The starting design is a nanobody that lies across the strands and loops of its target, a YubB ferredoxin-like domain-containing protein from unclassified Caudoviricetes. Every structure and outcome here comes from computation, not from a measurement of binding.

Target: MNTSNNTFNANTTFVNCSESDELKFITIARKHFQGVEETLEFFMENGTDLDGYEHEGKTRRELLEEGFDRHEVKEILDIMTTFESVGSFWEYGLSFDFVDADENSDGYYRFQICWGGPSSEVRIFKDGTIEAVYMDWFVGVGFNVDTWSSFNWLVQQFEETCSIDWDTKGYEELYQEAHEVCEDDEDEE

Starting design: QVQLQESGGGLVQPGGSLRLSCAASGDNFSIERSGWYRQAPGHQRELVAVKLRGGYTYYTESVKGRFTISRDNARKMVYLQMNSLKPEDTAVYYCNALISIRTEDLILFPAYWGQGTQVTVSS

In silico complex, binder last:
Amino acid sequence: MNTSNNTFNANTTFVNCSESDELKFITIARKHFQGVEETLEFFMENGTDLDGYEHEGKTRRELLEEGFDRHEVKEILDIMTTFESVGSFWEYGLSFDFVDADENSDGYYRFQICWGGPSSEVRIFKDGTIEAVYMDWFVGVGFNVDTWSSFNWLVQQFEETCSIDWDTKGYEELYQEAHEVCEDDEDEE
Amino acid sequence: QVQLQESGGGLVQPGGSLRLSCAASGDNFSIERSGWYRQAPGHQRELVAVKLRGGYTYYTESVKGRFTISRDNARKMVYLQMNSLKPEDTAVYYCNALISIRTEDLILFPAYWGQGTQVTVSS
């Protein structure tokens, strides 16, 4: 690792990023993805739909039907704050799309996570690389997470639902009429 | 190392057009984000337009519909087409880019800035 620190040195009055500020940003990003990892691990262990999640004899569904609000349910079930608003993996995150390759970088699928303020996303590459990227307008950091079981489980969810198709992404013009690859899922609805 | 150099500034009458260019030079880099900022005398540098990787663009309200940012990745060029120019657009325009750098465990996004090009809109 070359640690020249030039990557975030502020050489103008309009880019102010000290070494201390860079380290703070990396620390915040790391904590953010530790939280993402914990969320994904919870789904891995308990399934993608938490309505049946049980703690001390109470299920999430039962508590909601009894009229508890989502904050109360989260407190009673003793689970992460994330699950105040998220009861299913398919409610977690904002979007899933493909970012085209360019001259010096490969294309990737992007799972967008929204936390308010800085942006957060997971990038999934054809060669199996997985990157977790945390960005603000003028700073950003990413982590290679392709050896983390939680992020590999995330990728598997999109593979199992036919949301990832590497064959069609290298030939976009010919496949606009042929959305059939994902339409085979109609029988499962 | 990446270097950015702007060109295309000049004097133009109100209602006129200019196209700014920003040449990015260096070896084996990918532009994660590119943009244009401007600074009028006595004011702070302000965002004008940003093009994110993945095709998204953002424009500050005062230039929407008049300015268009674009990028030619093969030539490593970023452009700002400025139409219907107003005296209020008079400023030094700076291009900026965030570049991705991969280390063993981290991806870093250093920012690079050009030296600026003057745009003057006057009757």

Residues are numbered sequentially along each chain, not by an antibody scheme. In the binder's CDR3, Leu106, Ile107 and Phe109 cover a largely hydrophobic stretch of strands. In CDR1, Glu32 pairs with target Arg123 and Arg33 rests on target Trp137, while CDR2's Arg53 reaches the loop around target Ser105.

## Mutant 1: position 108

Q: Binder Leu108 only grazes target Gly140 and Val141. What does isoleucine in its place do?

A: The rank hardly moves, and the starting design remains the current lead. The pose shifts and isoleucine just brushes target Gly140, suggesting that the branching of this side chain matters little.

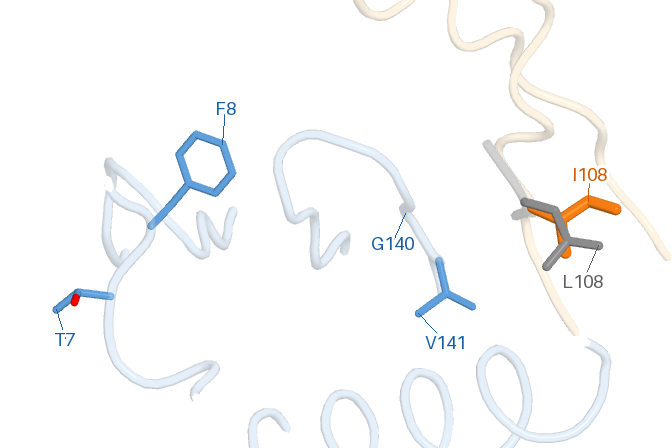
Isoleucine in place of Leu108 near target Gly140 and Val141, with the old side chain gray, the new one orange and target residues blue. Only one of the repeated predictions is pictured each time, with dashes for its possible hydrogen bonds; some don't hold up in repeat predictions, and the text doesn't count them.

## Mutant 2: position 56

Q: Tyr56 in CDR2 hydrogen-bonds to target Asp97 and leans on target Arg110. How does serine fare in its place?

A: It ranks about the same and is not kept. Serine scarcely reaches target Trp115, but in the shifted pose binder Lys76 gains a hydrogen bond to target Asn104, which may offset the lost contacts.

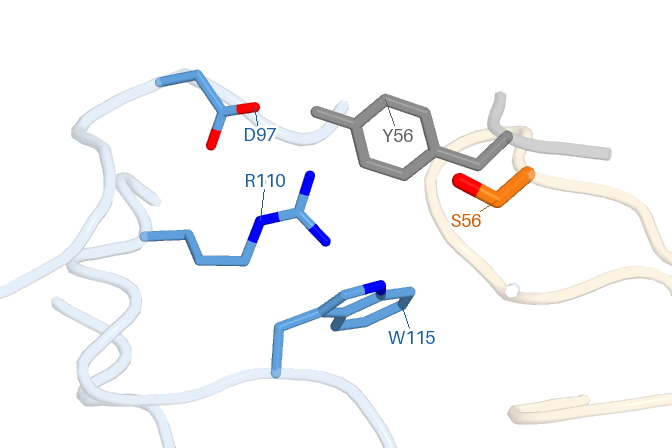
Serine in place of Tyr56, with target Asp97, Arg110 and Trp115.

## Mutant 3: position 52

Q: Leu52 in CDR2 has no lasting contact with the target. What happens with tyrosine in its place?

A: This mutant is more likely to bind, by the model, and becomes the current lead. Tyrosine settles against target Trp115 as the pose shifts, though binder Arg53 loses its hydrogen bond to target Ser105. The larger ring probably spans a gap that leucine cannot.

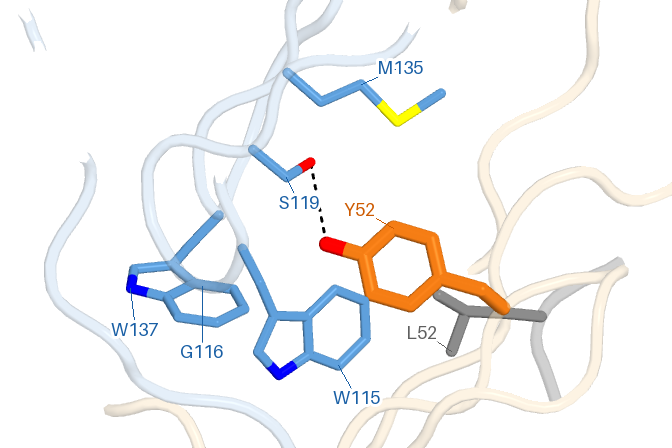
Tyrosine in place of Leu52, with target Trp115, Met135 and Trp137.

## Mutant 4: positions 53 and 109

Q: Binder Arg53 now touches target Val99, bonds to the backbone of Asp100 and Asp106, and forms a salt bridge with Asp102. Binder Phe109 covers target Val133, Met135, Gly140 and Val141. What of isoleucine in place of Arg53 and tyrosine in place of Phe109?

A: The pair ranks far lower and is dropped. No reliable pose emerges. Removing arginine from an acidic loop is a plausible cause, but the two substitutions are not tested separately.

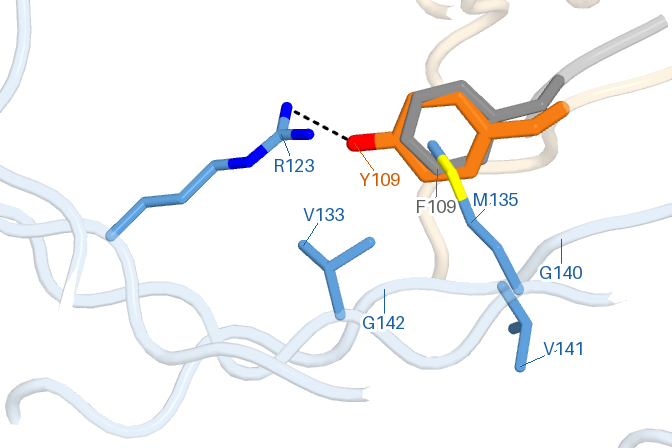
Tyrosine in place of Phe109, with target Arg123, Val133 and Met135.

## Mutant 5: positions 108 and 109

Q: Binder Leu108 skims target Val141, while binder Phe109 occupies that same hydrophobic patch. What follows from isoleucine in place of Leu108 and proline in place of Phe109?

A: They are predicted to impair binding severely, so the current lead stands. Proline makes no stable contact, the pose shifts, and binder Ser30 and Arg53 lose hydrogen bonds. Since isoleucine alone changes little in the starting design, proline is the likely culprit: it lacks both the aromatic ring and a backbone NH.

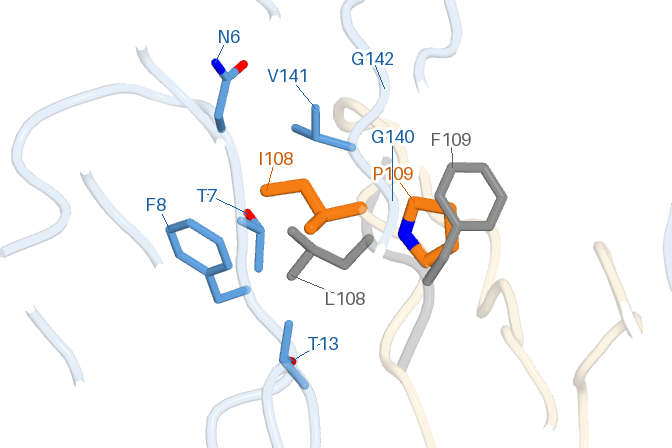
Proline in place of Phe109 and isoleucine in place of Leu108, with target Gly140, Val141 and Gly142.

## Mutant 6: position 30

Q: Ser30 in CDR1 hydrogen-bonds to target Asp102 and Ser105. How does methionine do in its place?

A: It ranks lower and is set aside. Methionine lies against target Asn104, and in the shifted pose binder Arg53 leaves target Val99 for Ser105 and Tyr108, nearing the like charge of target Arg123. Perhaps this long, flexible side chain gives too little in return for serine's bonds.

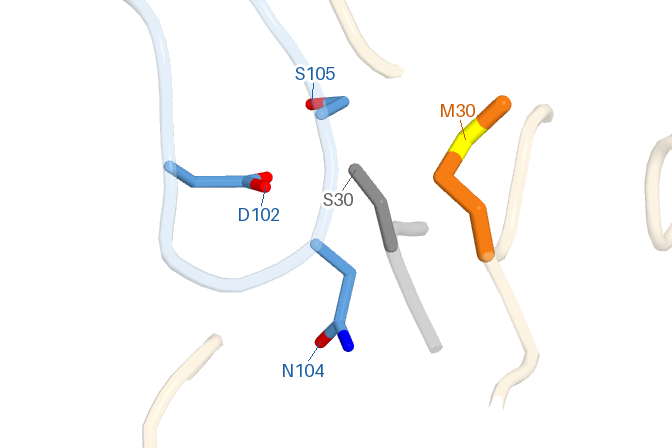
Methionine in place of Ser30, with target Asp102, Asn104 and Ser105.

## Mutant 7: positions 98 and 110

Q: In CDR3, Leu98 lightly touches target Met135 and Phe138, and Pro110 has no regular partner. What comes of phenylalanine in place of Leu98 and arginine in place of Pro110?

A: Together they are predicted to improve binding, and both join Tyr52 in the current lead. Phenylalanine nestles against target Met135, Phe138 and Val139, and arginine forms a salt bridge with target Glu22. The pose shifts, costing binder Ser30, Arg33 and Tyr37 some hydrogen bonding. Fuller packing, the new charge pair or both may account for the gain.

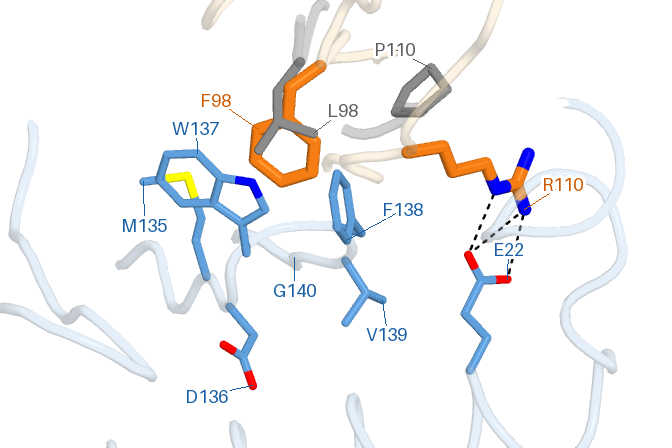
Phenylalanine in place of Leu98 and arginine in place of Pro110, with target Glu22, Met135, Phe138 and Val139.

## Mutant 8: positions 32 and 53

Q: Binder Glu32 pairs with target Arg123, touches Met135 and sits near Glu121. Binder Arg53 contacts target Val99 and Tyr108 and bonds to Ser105 and the Asp106 backbone. What about aspartate in place of Glu32 and histidine in place of Arg53?

A: By the model, this mutant is far less likely to bind, and it is discarded. Its placement is uncertain. Both side chains are shorter and may fail to reach their partners, though either alone could be responsible.

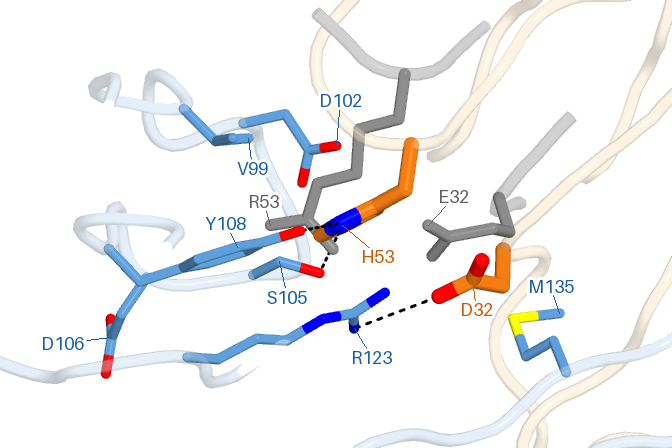
Histidine in place of Arg53 and aspartate in place of Glu32, with target Ser105, Asp106, Tyr108 and Arg123.

## Mutant 9: positions 98 and 102

Q: Binder Phe98 rests on target Met135, Phe138 and Val139, and CDR3's Arg102 pairs with target Glu131. How do tryptophan in place of Phe98 and lysine in place of Arg102 compare?

A: They rank far lower, and neither is kept. Lysine preserves the salt bridge, while tryptophan contacts target Asp136 through Val139 but not Met135. Binder Leu106 loses target Val141, and binder Ala111 loses target Phe138. The bigger ring may crowd CDR3, but the contacts do not fully explain so large a fall.

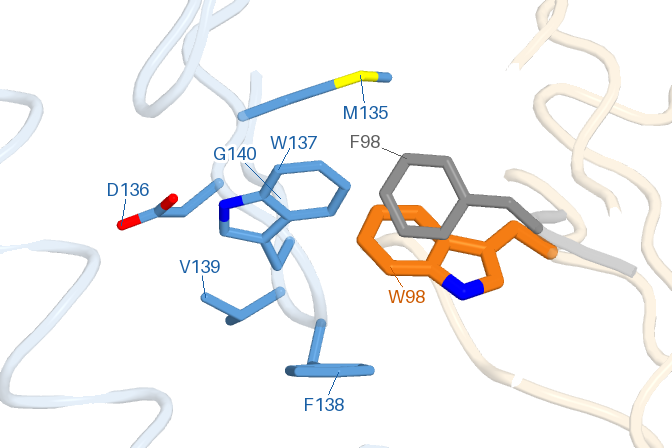
Tryptophan in place of Phe98, with target Met135 through Gly140.

## Mutant 10: positions 96 and 108

Q: In CDR3, Asn96 grazes target Phe138, and Leu108 brushes target Glu22, Ile26, Gly140 and Val141. What happens with lysine in place of each?

A: Binding is predicted to be greatly impaired, and the current lead stays. The model cannot settle on a pose. One or both charges may be costly beside mostly nonpolar surface, so light contact need not mean that a position accepts anything.

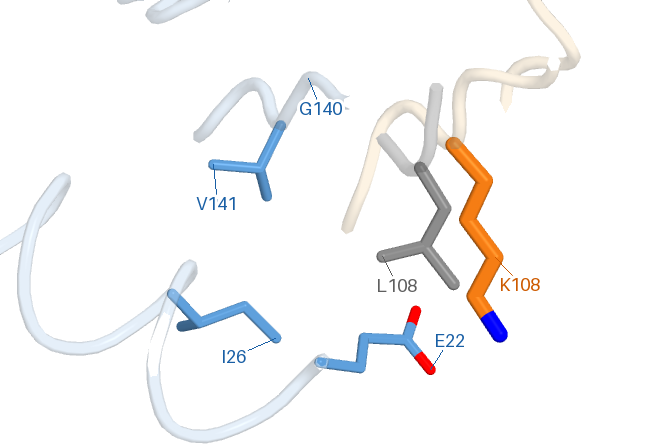
Lysine in place of Leu108, with target Glu22, Ile26, Gly140 and Val141.

## Mutant 11: positions 33 and 112

Q: Binder Arg33 lies on target Trp137 and bonds to its backbone, whereas CDR3's Tyr112 has no consistent contact. What do histidine in place of Arg33 and phenylalanine in place of Tyr112 bring?

A: The mutant ranks lower and is left behind. Histidine hardly reaches target Trp137, and phenylalanine only skims target Asn16. Binder Glu32 and Lys76 also lose contacts. Losing arginine's hold on the tryptophan seems the likelier cause, although it is not isolated.

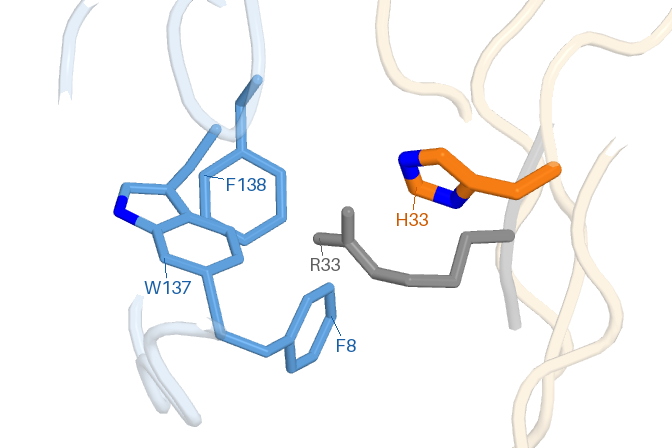
Histidine in place of Arg33, with target Phe8, Trp137 and Phe138.

## Mutant 12: positions 106 and 111

Q: In CDR3, Leu106 sits against target Val141 and Phe143, and Ala111 against target Phe138. What of arginine in place of Leu106 and glutamate in place of Ala111?

A: This design is much less likely to bind, by the model, and is dropped. There is no trustworthy pose to inspect. Both substitutions put charge on hydrophobic surface, where shedding water is probably expensive.

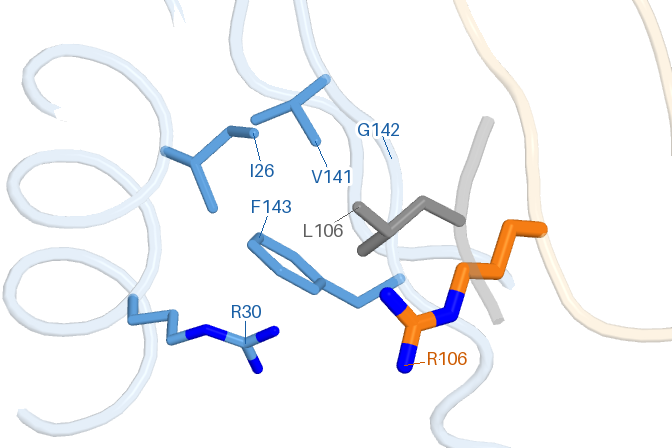
Arginine in place of Leu106, laid onto the earlier design's pose, with target Ile26, Arg30, Val141 and Phe143.

## Mutant 13: positions 30 and 109

Q: Binder Ser30 now bonds to target Ser105, and binder Phe109 adds a backbone hydrogen bond with target Gly140 to its packing. How do leucine in place of Ser30 and tyrosine in place of Phe109 fare?

A: Predicted binding is essentially unchanged, and neither is carried forward. Leucine contacts target Asn104 and Ser105. Tyrosine retains the packing and backbone bond and adds a hydrogen bond to target Arg123. Its apparent fit here points further toward the loss of binder Arg53 as the trouble in mutant 4.

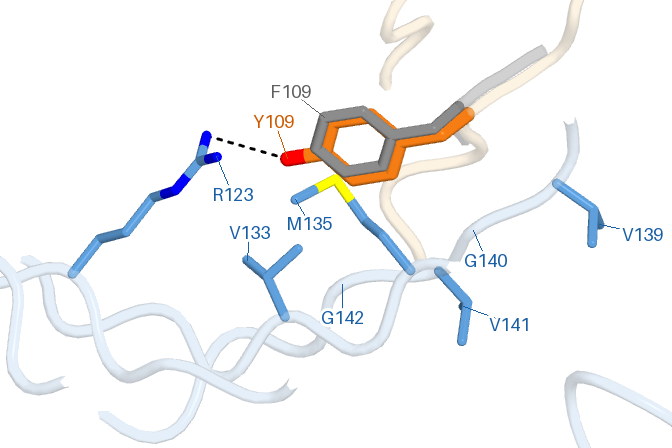
Tyrosine in place of Phe109, with target Arg123, Val133, Met135 and Gly140.

## Mutant 14: positions 52 and 106

Q: Binder Tyr52 now only brushes target Trp115 and Trp137, while binder Leu106 rests on target Val141 and Phe143. What follows from tryptophan in place of Tyr52 and phenylalanine in place of Leu106?

A: The mutant ranks about level with the current lead, which stays. Tryptophan presses against both target tryptophans, and phenylalanine trades target Phe143 for Ile26. Both sites seem to accept larger rings, yet the added contacts bring no clear net gain.

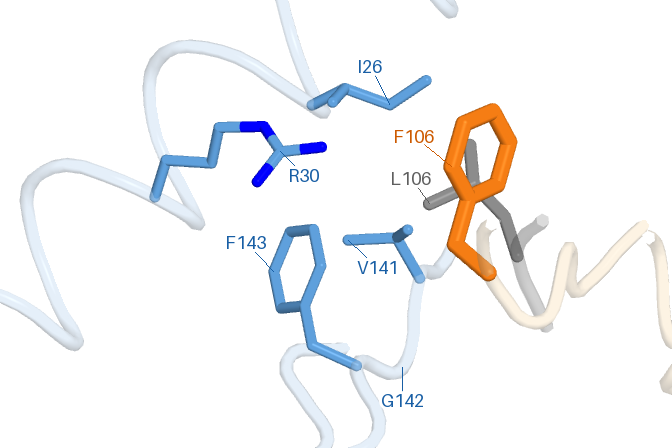
Phenylalanine in place of Leu106, with target Ile26, Val141 and Phe143.

## Mutant 15: positions 30 and 34

Q: In CDR1, Ser30 bonds to target Ser105, and Ser34 has no persistent target contact. What happens with isoleucine in place of Ser30 and methionine in place of Ser34?

A: The pair ranks higher and becomes the current lead. Isoleucine lies against target Ser105, while methionine finds no target partner. Binder Tyr37 gains packing with target Phe138 and binder Asn73 with target Asp102, while binder Glu32 parts from target Glu121 and Met135. Isoleucine may suit the loop, or methionine may act from within the nanobody; the credit cannot be divided.

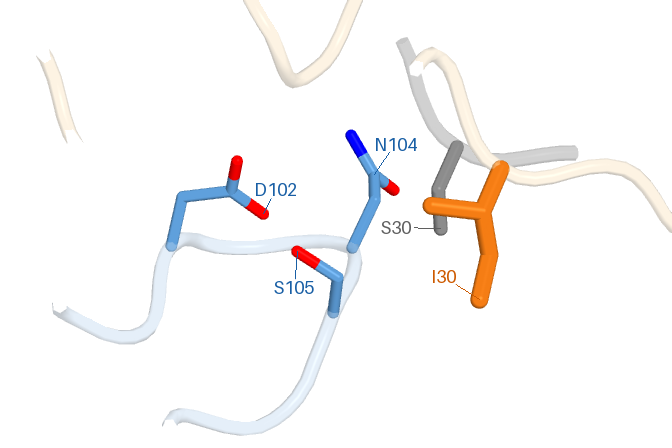
Isoleucine in place of Ser30, with target Asp102, Asn104 and Ser105.

## What the target asks of a binder

The best design is mutant 15, which carries Ile30, Met34, Tyr52, Phe98 and Arg110. It ranks far higher than the start, and its interface is predicted with confidence.

Final design: QVQLQESGGGLVQPGGSLRLSCAASGDNFIIERMGWYRQAPGHQRELVAVKYRGGYTYYTESVKGRFTISRDNARKMVYLQMNSLKPEDTAVYYCNAFISIRTEDLILFRAYWGQGTQVTVSS

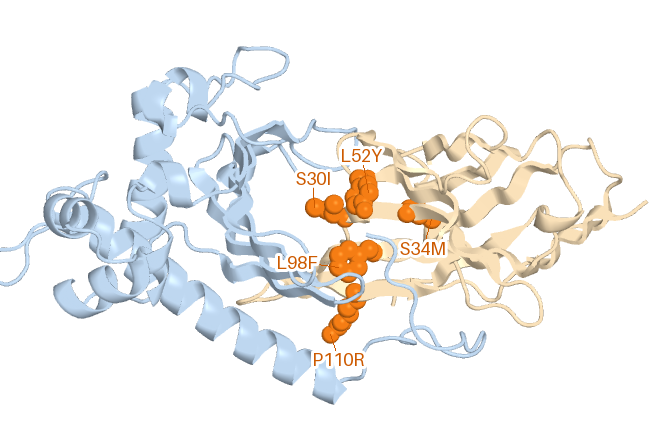
The whole final complex, with the target pale blue, the binder pale orange and side chains that differ from the start as orange spheres.

The predictions favor a hydrophobic CDR3 over the target's strands: phenylalanine at 98, phenylalanine or tyrosine at 109, nonpolar side chains at 106, 108 and 111, and backbone bonds from 107 and 109 to target Gly142 and Gly140. Around that core they favor long charged side chains, with binder Glu32, Arg102 and Arg110 meeting target Arg123, Glu131 and Glu22 respectively. Binder Arg33 holds target Trp137, and binder Arg53 holds the loop at target Ser105. An aromatic ring at binder position 52 is also favored, as are Ile30 and Met34 taken together.

The predictions disfavor proline at binder position 109, methionine at 30, new charges against the hydrophobic patch, and shorter side chains at 32, 33 and 53. Even the conservative pairing of tryptophan at 98 with lysine at 102 fares poorly. Most of these warnings come from double substitutions, so they apply more firmly to the pairs than to any one residue.